Interviewer: The target is the enamine deaminase RidA (YjgF/YER057c/UK114 family) from Streptomyces.

Target sequence: MSSSDSGVRRISSGGPYEDVIGYSRAVALPNGLVLVSGCTAADAGGPYDQTVKAFEAAFKALAEAGMGPEHVVRTRMYLTHARDVDEVGRAHKTLFDAVRPASSMIIVNGFVDPGMVVEVEVEAFKEVEG

Starting minibinder: GSEGRRFRAIIKLEEVYEARNWLGELMYVFYFRVYVYEYGADGDVKEYTLSVYYASPDPNALREAVELAVKQARKFIADLQ

Folding the sequences together gives this model.
């Protein structure tokens, strides 16, 4: 990858699907915006724990960009079952009540693994020191 | 302490359904509804519900699925305290 070409930094989590599909765990822009790819936690069981663990994976990626949950400005939550909205909402409130990002919750047909019932995306912003 | 708070959990298998992963492999998803009841010192009862999903290629993986549901119920109760 070209170094210093655009100031865009691509962060890898070492996951096996990054090379198969051609994506990055996160992309950090020179203006201070970080976009984190969708995260899931299929082995966590229920939607509350899948949500918490999925956001924890996203926070790990943010930490590599020098950011934390307090810098999150946007969340998106994709669910396979409308019955799980309240559990996912509770998890989001637990994690973000102090931050209050722009947020969406959307019902989808499914994910790559049937054990996954929620997937999350985050966008974060931190002013760049000049 | 939690000496005034007692909890009971009921774990109910609601559905086992088939789904395919993106590779086309058949999976069986065990869906549980877990009801947690909290009994307060004043006689109040609070009810919480949560969902647990366990996916397996083995249609006979009920024991593993129940173990996950029990673990999730216990964690939920612990987090309330």
């Amino acid at each position: 990858m070209s170094s210093s070409d655009s100031g865009v930094r691509r962060i890898s989590s070492g996951g096996p699907y990054e090379d198969v599909i051609g994506y990055s765990r996160a992309v950090a822009l020179p203006n201070g915006l970080v976009l984190v790819s969708g995260c899931t936690a299929a082995d966590a069981g229920g939607p509350y724990d899948q949500t918490v663990k999925a956001f924890e994976a996203a926070f790990k990626a943010l930490a590599e960009a020098g950011m934390g949950p307090e810098h999150v400005v946007r969340t998106r939550m994709y669910l396979t079952h409308a019955r799980d909205v309240d559990e996912v909402g509770r998890a989001h409130k637990t994690l973000f009540d102090a931050v209050r990002p722009a947020s969406s919750m959307i019902i989808v047909n499914g994910f790559v693994d049937p054990g996954m019932v929620v997937e999350v995306e985050v966008e974060a912003f931190k002013e760049v020191e000049g | 302490g939690s000496e005034g708070r007692r909890f009971r959990a009921i774990i109910k298998l609601e559905e086992v359904y088939e789904a395919r992963n993106w590779l086309g492999e058949l999976m069986y998803v065990f869906y549980f509804r877990v009801y947690v009841y909290e009994y307060g010192a004043d006689g109040d009862v609070k009810e919480y519900t949560l969902s647990v999903y366990y996916a397996s290629p083995d249609p006979n993986a009920l024991r593993e699925a129940v173990e996950l549901a029990v673990k999730q119920a216990r964690k939920f109760i612990a987090d309330l305290q």

Designer: All the structures and binding effects here are computed, not measured.

Interviewer: In the binder, Tyr17 hydrogen-bonds to target His81, and Leu50 grazes target Glu87. With Y17L+L50K, is predicted binding tightened or loosened?

Designer: Seemingly neither, so the starting design remains the baseline. Leu17 gives up the hydrogen bond, while Lys50 forms a salt bridge with target Asp49. A loss and a gain may be cancelling.

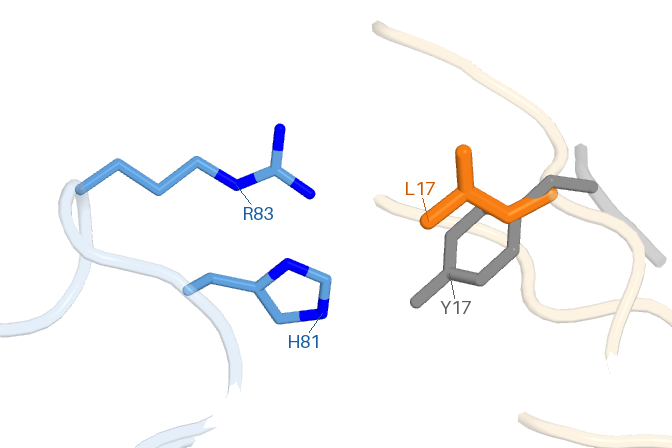
Y17L near target His81 and Arg83, with the old side chain gray, the new one orange and target residues blue. These views use one predicted model apiece and draw its polar contacts as dashes; the description keeps to bonds found in a majority of the models.

Interviewer: Binder Asn21 brushes target Val112 and Pro114, and binder Met27 rests on that proline. Would N21F+M27F strengthen the modelled grip?

Designer: No, it weakens it sharply, and we keep the baseline. No reliable bound arrangement emerges. Two new rings might crowd this target loop, but I can't separate their effects.

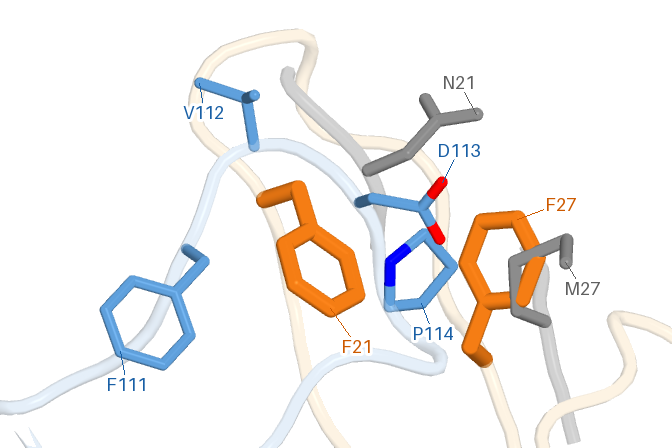
N21F and M27F beside the target stretch from Phe111 to Pro114.

Interviewer: Y17F removes just the hydroxyl from the binder tyrosine that bonds to target His81. Is this variant predicted to lose affinity?

Designer: Yes, affinity is lost, so we drop it. Phe17 lies against the histidine but cannot hydrogen-bond to it. That suggests the hydroxyl is useful, and that Lys50 may have compensated for its absence earlier.

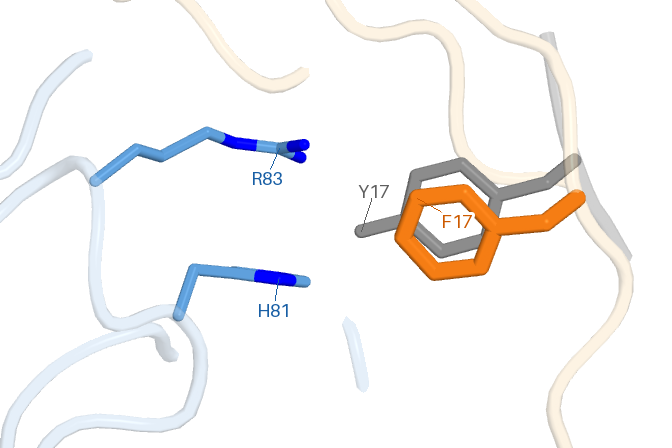
Y17F with target His81 and Arg83.

Interviewer: Binder Ala19 sits against target Pro114, and Leu68, on the binder's helix, skims target Gly45. Is computed binding diminished in the A19H+L68E variant?

Designer: Yes, diminished, and neither mutation stays. The binder's placement becomes uncertain. Histidine may fit poorly by the proline, or glutamate may be unwelcome near the target's acidic residues.

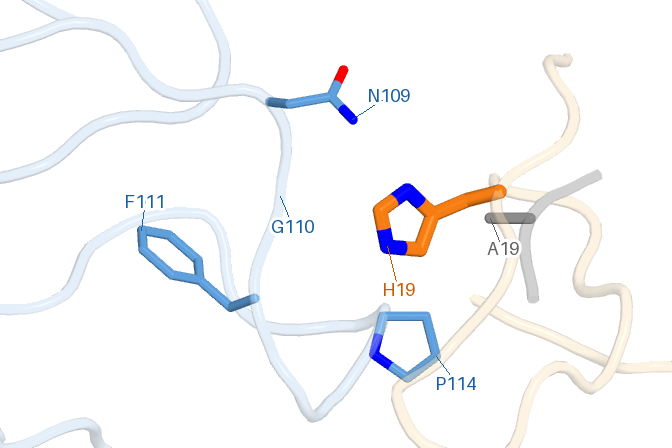
A19H near target Asn109, Phe111 and Pro114.

Interviewer: I'd welcome your opinion on whether M27F+L50V pushes predicted affinity up or down. Binder Met27 lies on target Pro114, and binder Leu50 hardly reaches target Glu87.

Designer: Up, and this becomes the baseline. Phe27 covers the proline, while Val50 remains marginal. Binder Ser51 switches its side-chain hydrogen bond from target Asp84 to Glu87, and binder Tyr53 gains a backbone bond with target Gly45. Aromatic rings often suit proline, though either mutation could be responsible. Phe21 now looks the likelier culprit in the earlier pair.

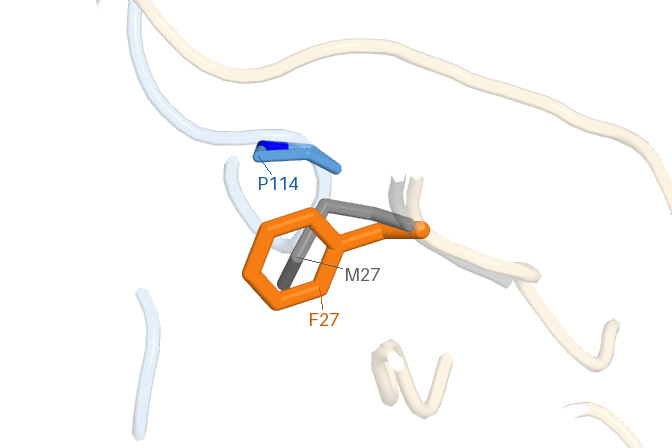
M27F with target Pro114.

Interviewer: Binder Phe27 contacts target Pro114, and binder Lys75 makes a salt bridge with target Asp49. Quick sanity check on F27L+K75N: predicted gain, loss, or wash?

Designer: Loss, a large one, so both residues stay as they are. Leu27 still meets the proline, but binder Asn21 and Ala55 lose touch with it, and Asn75 finds no lasting partner. Both the missing charge pair and the thinner packing could contribute.

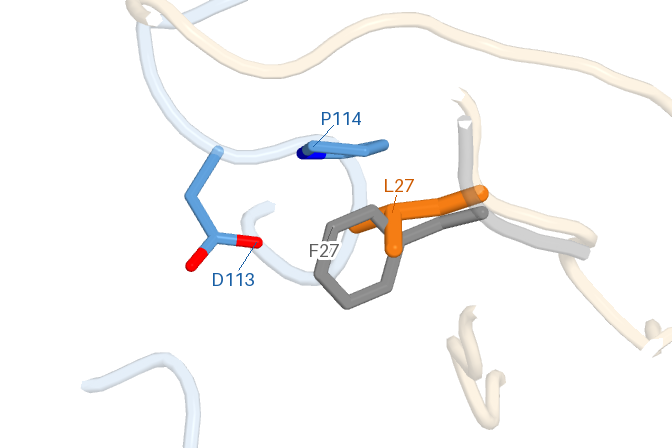
F27L beside target Asp113 and Pro114.

Interviewer: Binder Ala19 touches target Pro114. Binder Tyr53 nestles among target Pro47, His81, Asp84 and Val117, and hydrogen-bonds to Arg83 and Asp84. With A19D+Y53D, is modelled binding tightened or loosened?

Designer: Loosened greatly, by the look of it, and we discard the pair. There is no trustworthy complex to inspect. Presumably aspartate leaves the tyrosine's space unfilled and brings negative charge toward target Asp84, though Asp19 may hurt too.

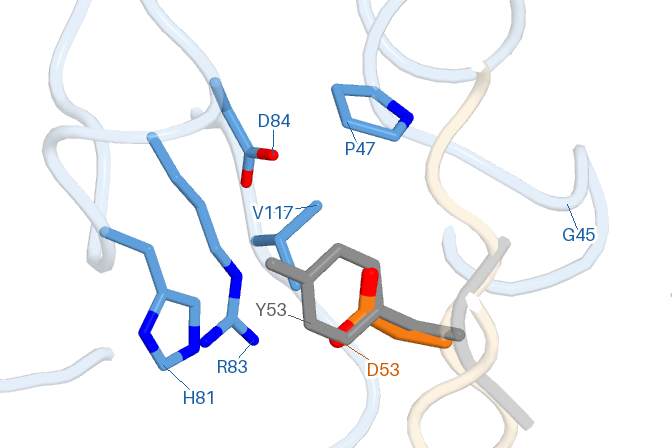
Y53D amid target Pro47, His81, Arg83, Asp84 and Val117.

Interviewer: Binder Val50 only grazes target Glu87, as binder Leu68 does target Gly45. Would V50R+L68F be expected to strengthen the grip?

Designer: Yes, it strengthens binding greatly, giving a new baseline. Arg50 lies against target Tyr48 and pairs with Asp49, while Phe68 settles onto target Gly45. Binder Arg33 also gains a salt bridge with target Glu87, although binder Asp79 ends up near the like-charged Asp49. Arginine offers both charge and a flat packing surface, and glycine lets a ring approach the backbone, so both mutations plausibly help.

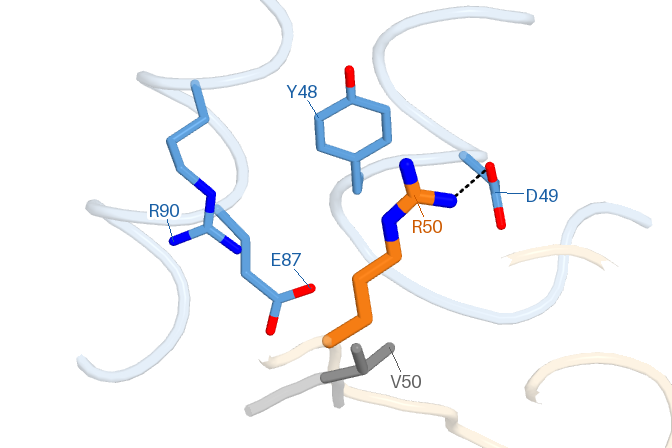
V50R with target Tyr48, Asp49, Glu87 and Arg90.

Interviewer: Binder Tyr53 fills the space between target Pro47, His81 and Val117, and binder Gln72 leans on target Gly45. Does the Y53A+Q72F variant lose predicted affinity?

Designer: Yes, a great deal, so the baseline stands. The binder has no dependable placement. Alanine cannot supply the tyrosine's packing or side-chain hydrogen bonds, and Phe72 might compete with binder Phe68 for room.

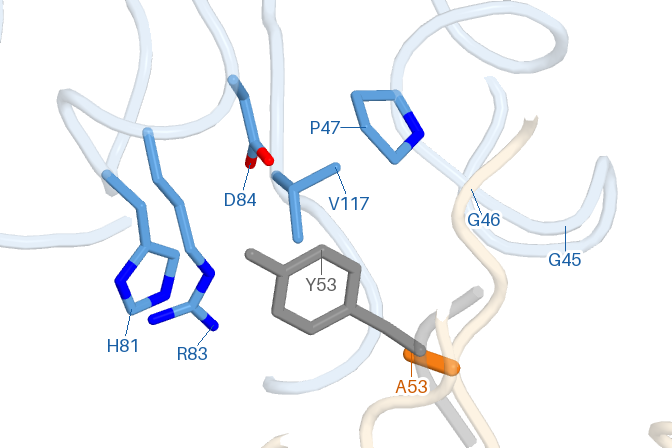
Y53A among target Gly45, Pro47, His81, Asp84 and Val117.

Interviewer: Binder Phe27 rests on target Pro114, while binder Ser51 touches target Pro47 and hydrogen-bonds to Glu87. Is computed binding diminished with F27W+S51E?

Designer: Yes, severely, and neither is kept. Trp27 holds on to the proline, but Glu51 sits close to target Asp84 and Glu87. The salt bridges from binder Glu15 to target Arg83 and from binder Arg33 to target Glu87 disappear. I suspect charge repulsion, without being able to clear the tryptophan.

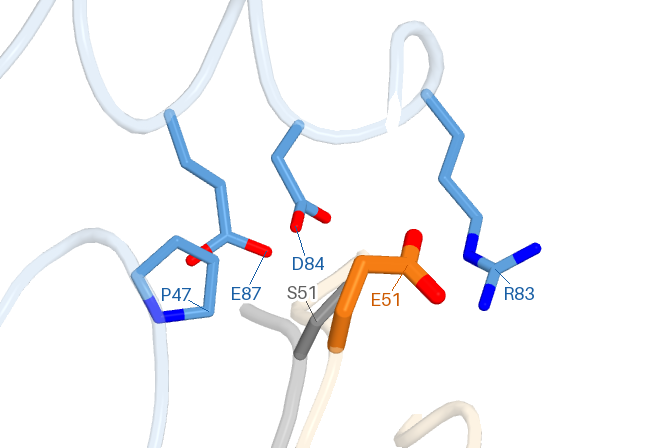
S51E with target Pro47, Arg83, Asp84 and Glu87.

Interviewer: Does N21D+S51E push predicted affinity up or down? Binder Asn21 now lies on target Pro114, and binder Ser51 bonds to target Glu87.

Designer: Down, steeply, so we stay with the baseline. No credible bound arrangement appears. Both variants containing Glu51 fare badly, which fits repulsion by the target's acidic helix, although it is never changed alone.

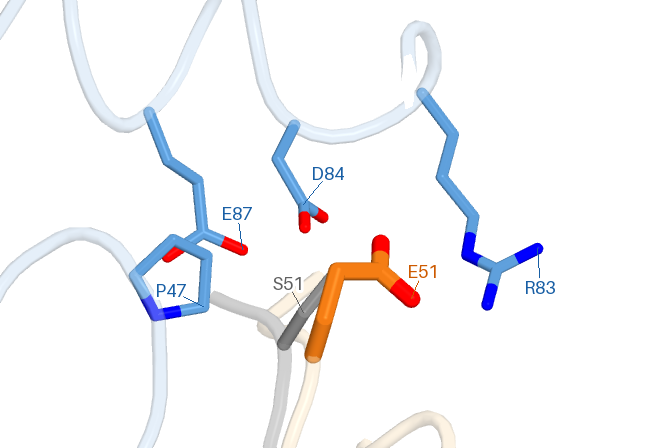
S51E near target Pro47, Arg83, Asp84 and Glu87.

Interviewer: Binder Glu15 forms a salt bridge with target Arg83, and binder Tyr53 hydrogen-bonds to that arginine and Asp84. For E15K+Y53F: predicted gain, loss, or wash?

Designer: A heavy loss, and we leave it behind. Phe53 keeps much of the packing but neither side-chain hydrogen bond. Lys15 merely brushes target His81, and binder Glu14 takes over the salt bridge, apparently without making up the difference. The missing hydroxyl and the reversed charge may share the blame.

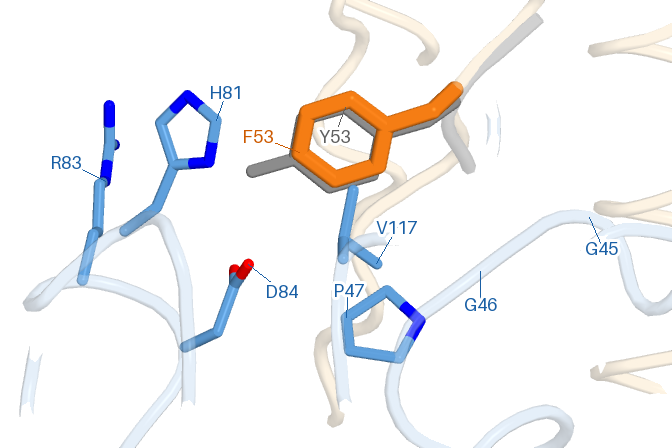
Y53F surrounded by target Pro47, His81, Arg83, Asp84 and Val117.

Interviewer: Binder Thr49 makes a backbone hydrogen bond with target Arg90, and binder Tyr53 bonds to target Arg83 and Asp84. With T49E+Y53R, is modelled binding tightened or loosened?

Designer: Loosened, by the look of it, so the baseline holds. Glu49 preserves the backbone bond. Arg53 pairs with target Asp84, but also approaches the positive Arg83 and no longer packs against Pro47 or His81. A site bearing both charges probably prefers a neutral polar group.

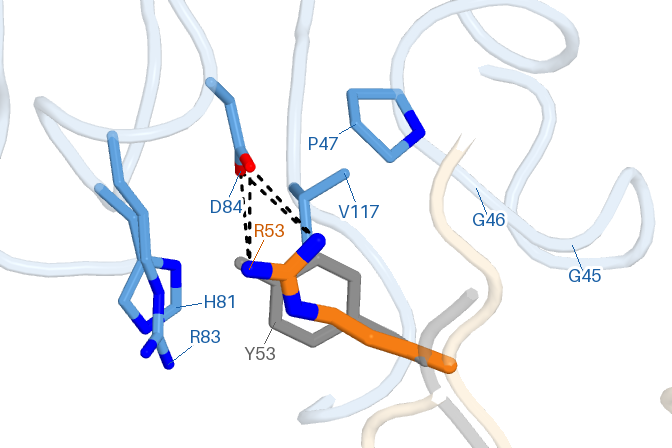
Y53R with target Pro47, His81, Arg83, Asp84 and Val117.

Interviewer: Would E15Q+Y53T strengthen the predicted grip? Binder Glu15 pairs with target Arg83, and the ring of binder Tyr53 contacts target Pro47, His81 and Val117.

Designer: No, it weakens the grip, and we pass on it. Gln15 reduces the salt bridge to a hydrogen bond, and Thr53 bonds only to the backbone of target Gly45. Threonine has a hydroxyl but seems too short to stand in for tyrosine.

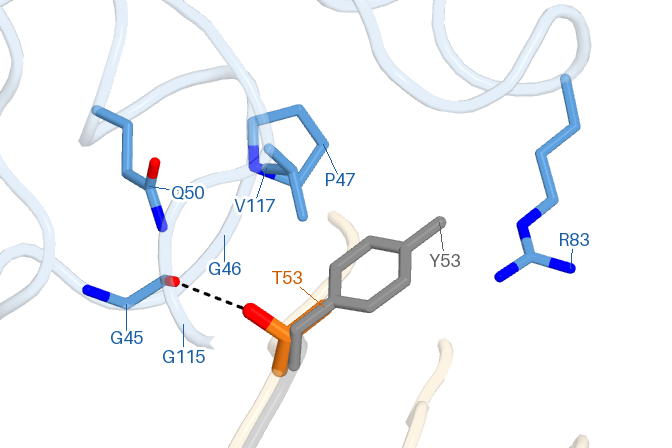
Y53T near target Gly45, Pro47, Arg83 and Val117.

Interviewer: Binder Gln72 presses on target Gly45. Is the Q72N variant expected to lose affinity?

Designer: No, it gains affinity and becomes the baseline. Asn72 itself only skims target Gly45 and Asp49, but binder Val52 now packs against that glycine, and binder Lys75 against that aspartate. The shorter side chain may let its neighbours settle closer.

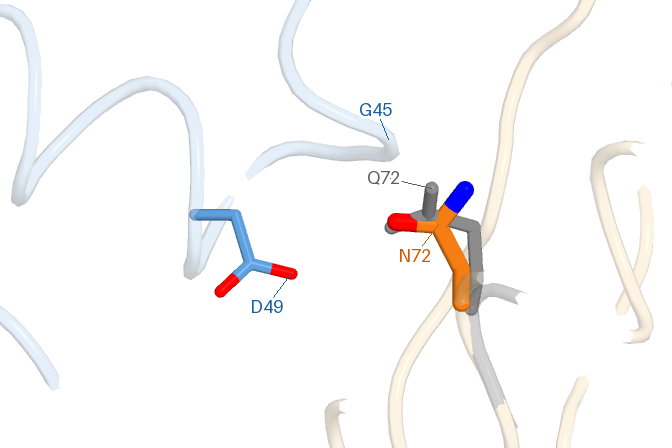
Q72N beside target Gly45 and Asp49.

Interviewer: Binder Arg50 lies along target Tyr48 and forms a salt bridge with Asp49. Is computed binding diminished in the R50E variant?

Designer: Yes, diminished, so arginine stays. Glu50 puts a negative charge by target Asp49 and loses the Tyr48 contact, and binder Thr49 lets go of target Arg90. As a lone mutation, this supports a real contribution from Arg50, probably through both charge and packing.

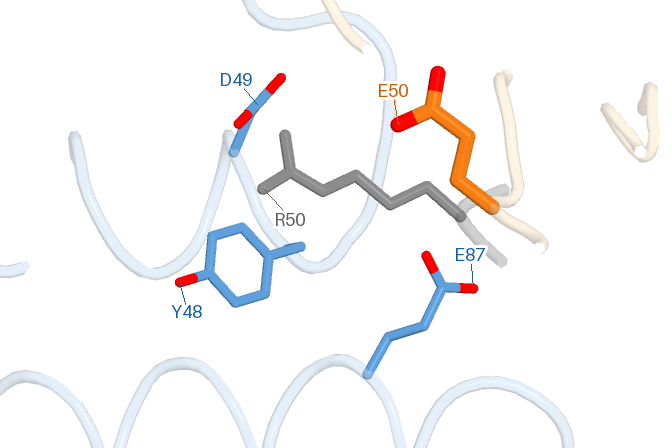
R50E with target Tyr48, Asp49 and Glu87.

Interviewer: Binder Ala19 sits on target Pro114. In your opinion, does A19K move predicted affinity up or down?

Designer: Neither direction, it seems, so we keep alanine. Lys19 retains the proline contact and adds a hydrogen bond to the backbone of target Asn109. Evidently a long, flexible side chain can fit here, but the contacts don't explain why the extra bond brings no benefit.

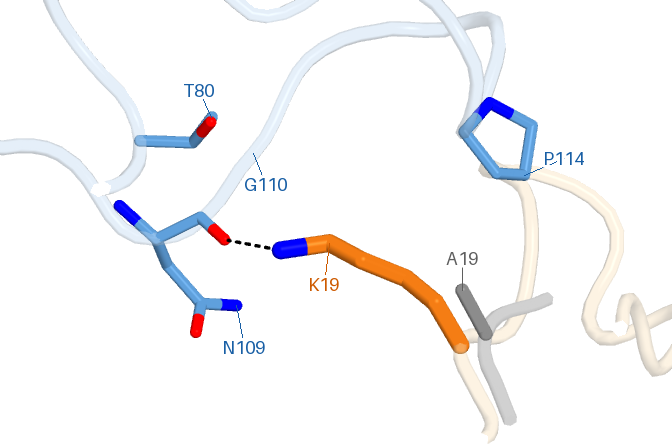
A19K near target Thr80, Asn109, Gly110 and Pro114.

Interviewer: Binder Tyr53 packs against target Pro47, His81 and Val117 and bonds to Arg83 and Asp84. Quick check on Y53L: predicted gain, loss, or wash?

Designer: Loss, and tyrosine stays. Leu53 keeps only the backbone bond with target Gly45 and the contact with Val117. With nothing else mutated, this suggests that hydrophobic bulk alone cannot replace the ring and its hydroxyl.

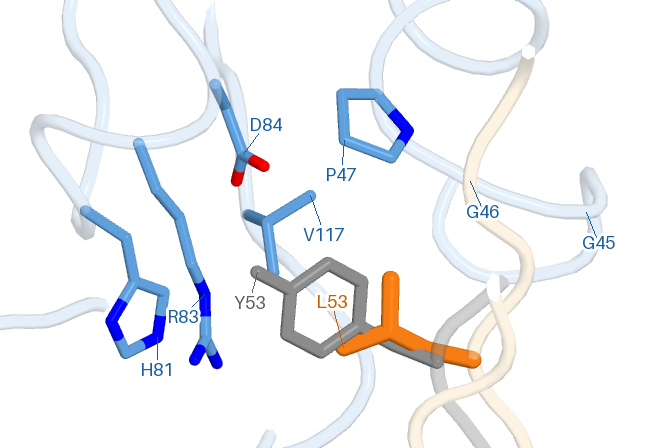
Y53L amid target Gly45, Pro47, His81, Arg83, Asp84 and Val117.

Interviewer: Which design comes out best overall?

Designer: The one carrying M27F+L50R+L68F+Q72N relative to the start. It is predicted to bind far better than the starting design, with a confidently modelled interface.

Final sequence: GSEGRRFRAIIKLEEVYEARNWLGELFYVFYFRVYVYEYGADGDVKEYTRSVYYASPDPNALREAVEFAVKNARKFIADLQ

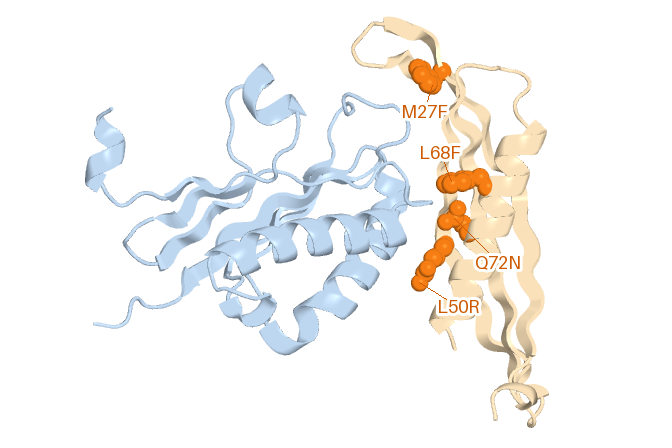
The final complex, with the target pale blue, the binder pale orange and side chains that differ from the start as orange spheres.

Interviewer: What does this target want from a binder?

Designer: The predictions favor tyrosine at binder position 53, packing among target Pro47, His81 and Val117 while hydrogen-bonding to Arg83 and Asp84. Every variant replacing it fares worse, though only leucine is tried alone. Binder Tyr17 also appears to need its hydroxyl for target His81.

They favor complementary charges too: binder Arg50 and Lys75 at target Asp49, binder Arg33 at target Glu87, and binder Glu15 at target Arg83. The small, neutral binder Ser51 suits the spot beside the target's acidic helix.

For packing, the best design places Phe27 on target Pro114 and Phe68 on target Gly45, although each arrives with a second mutation. At binder position 72, the shorter asparagine is preferred to glutamine.

The predictions argue against glutamate at binder position 50 and probably 51. More tentatively, since these come only in pairs, avoid losing binder Lys75 or Glu15, and avoid putting rings or acids at binder positions 19 and 21, beside target Pro114.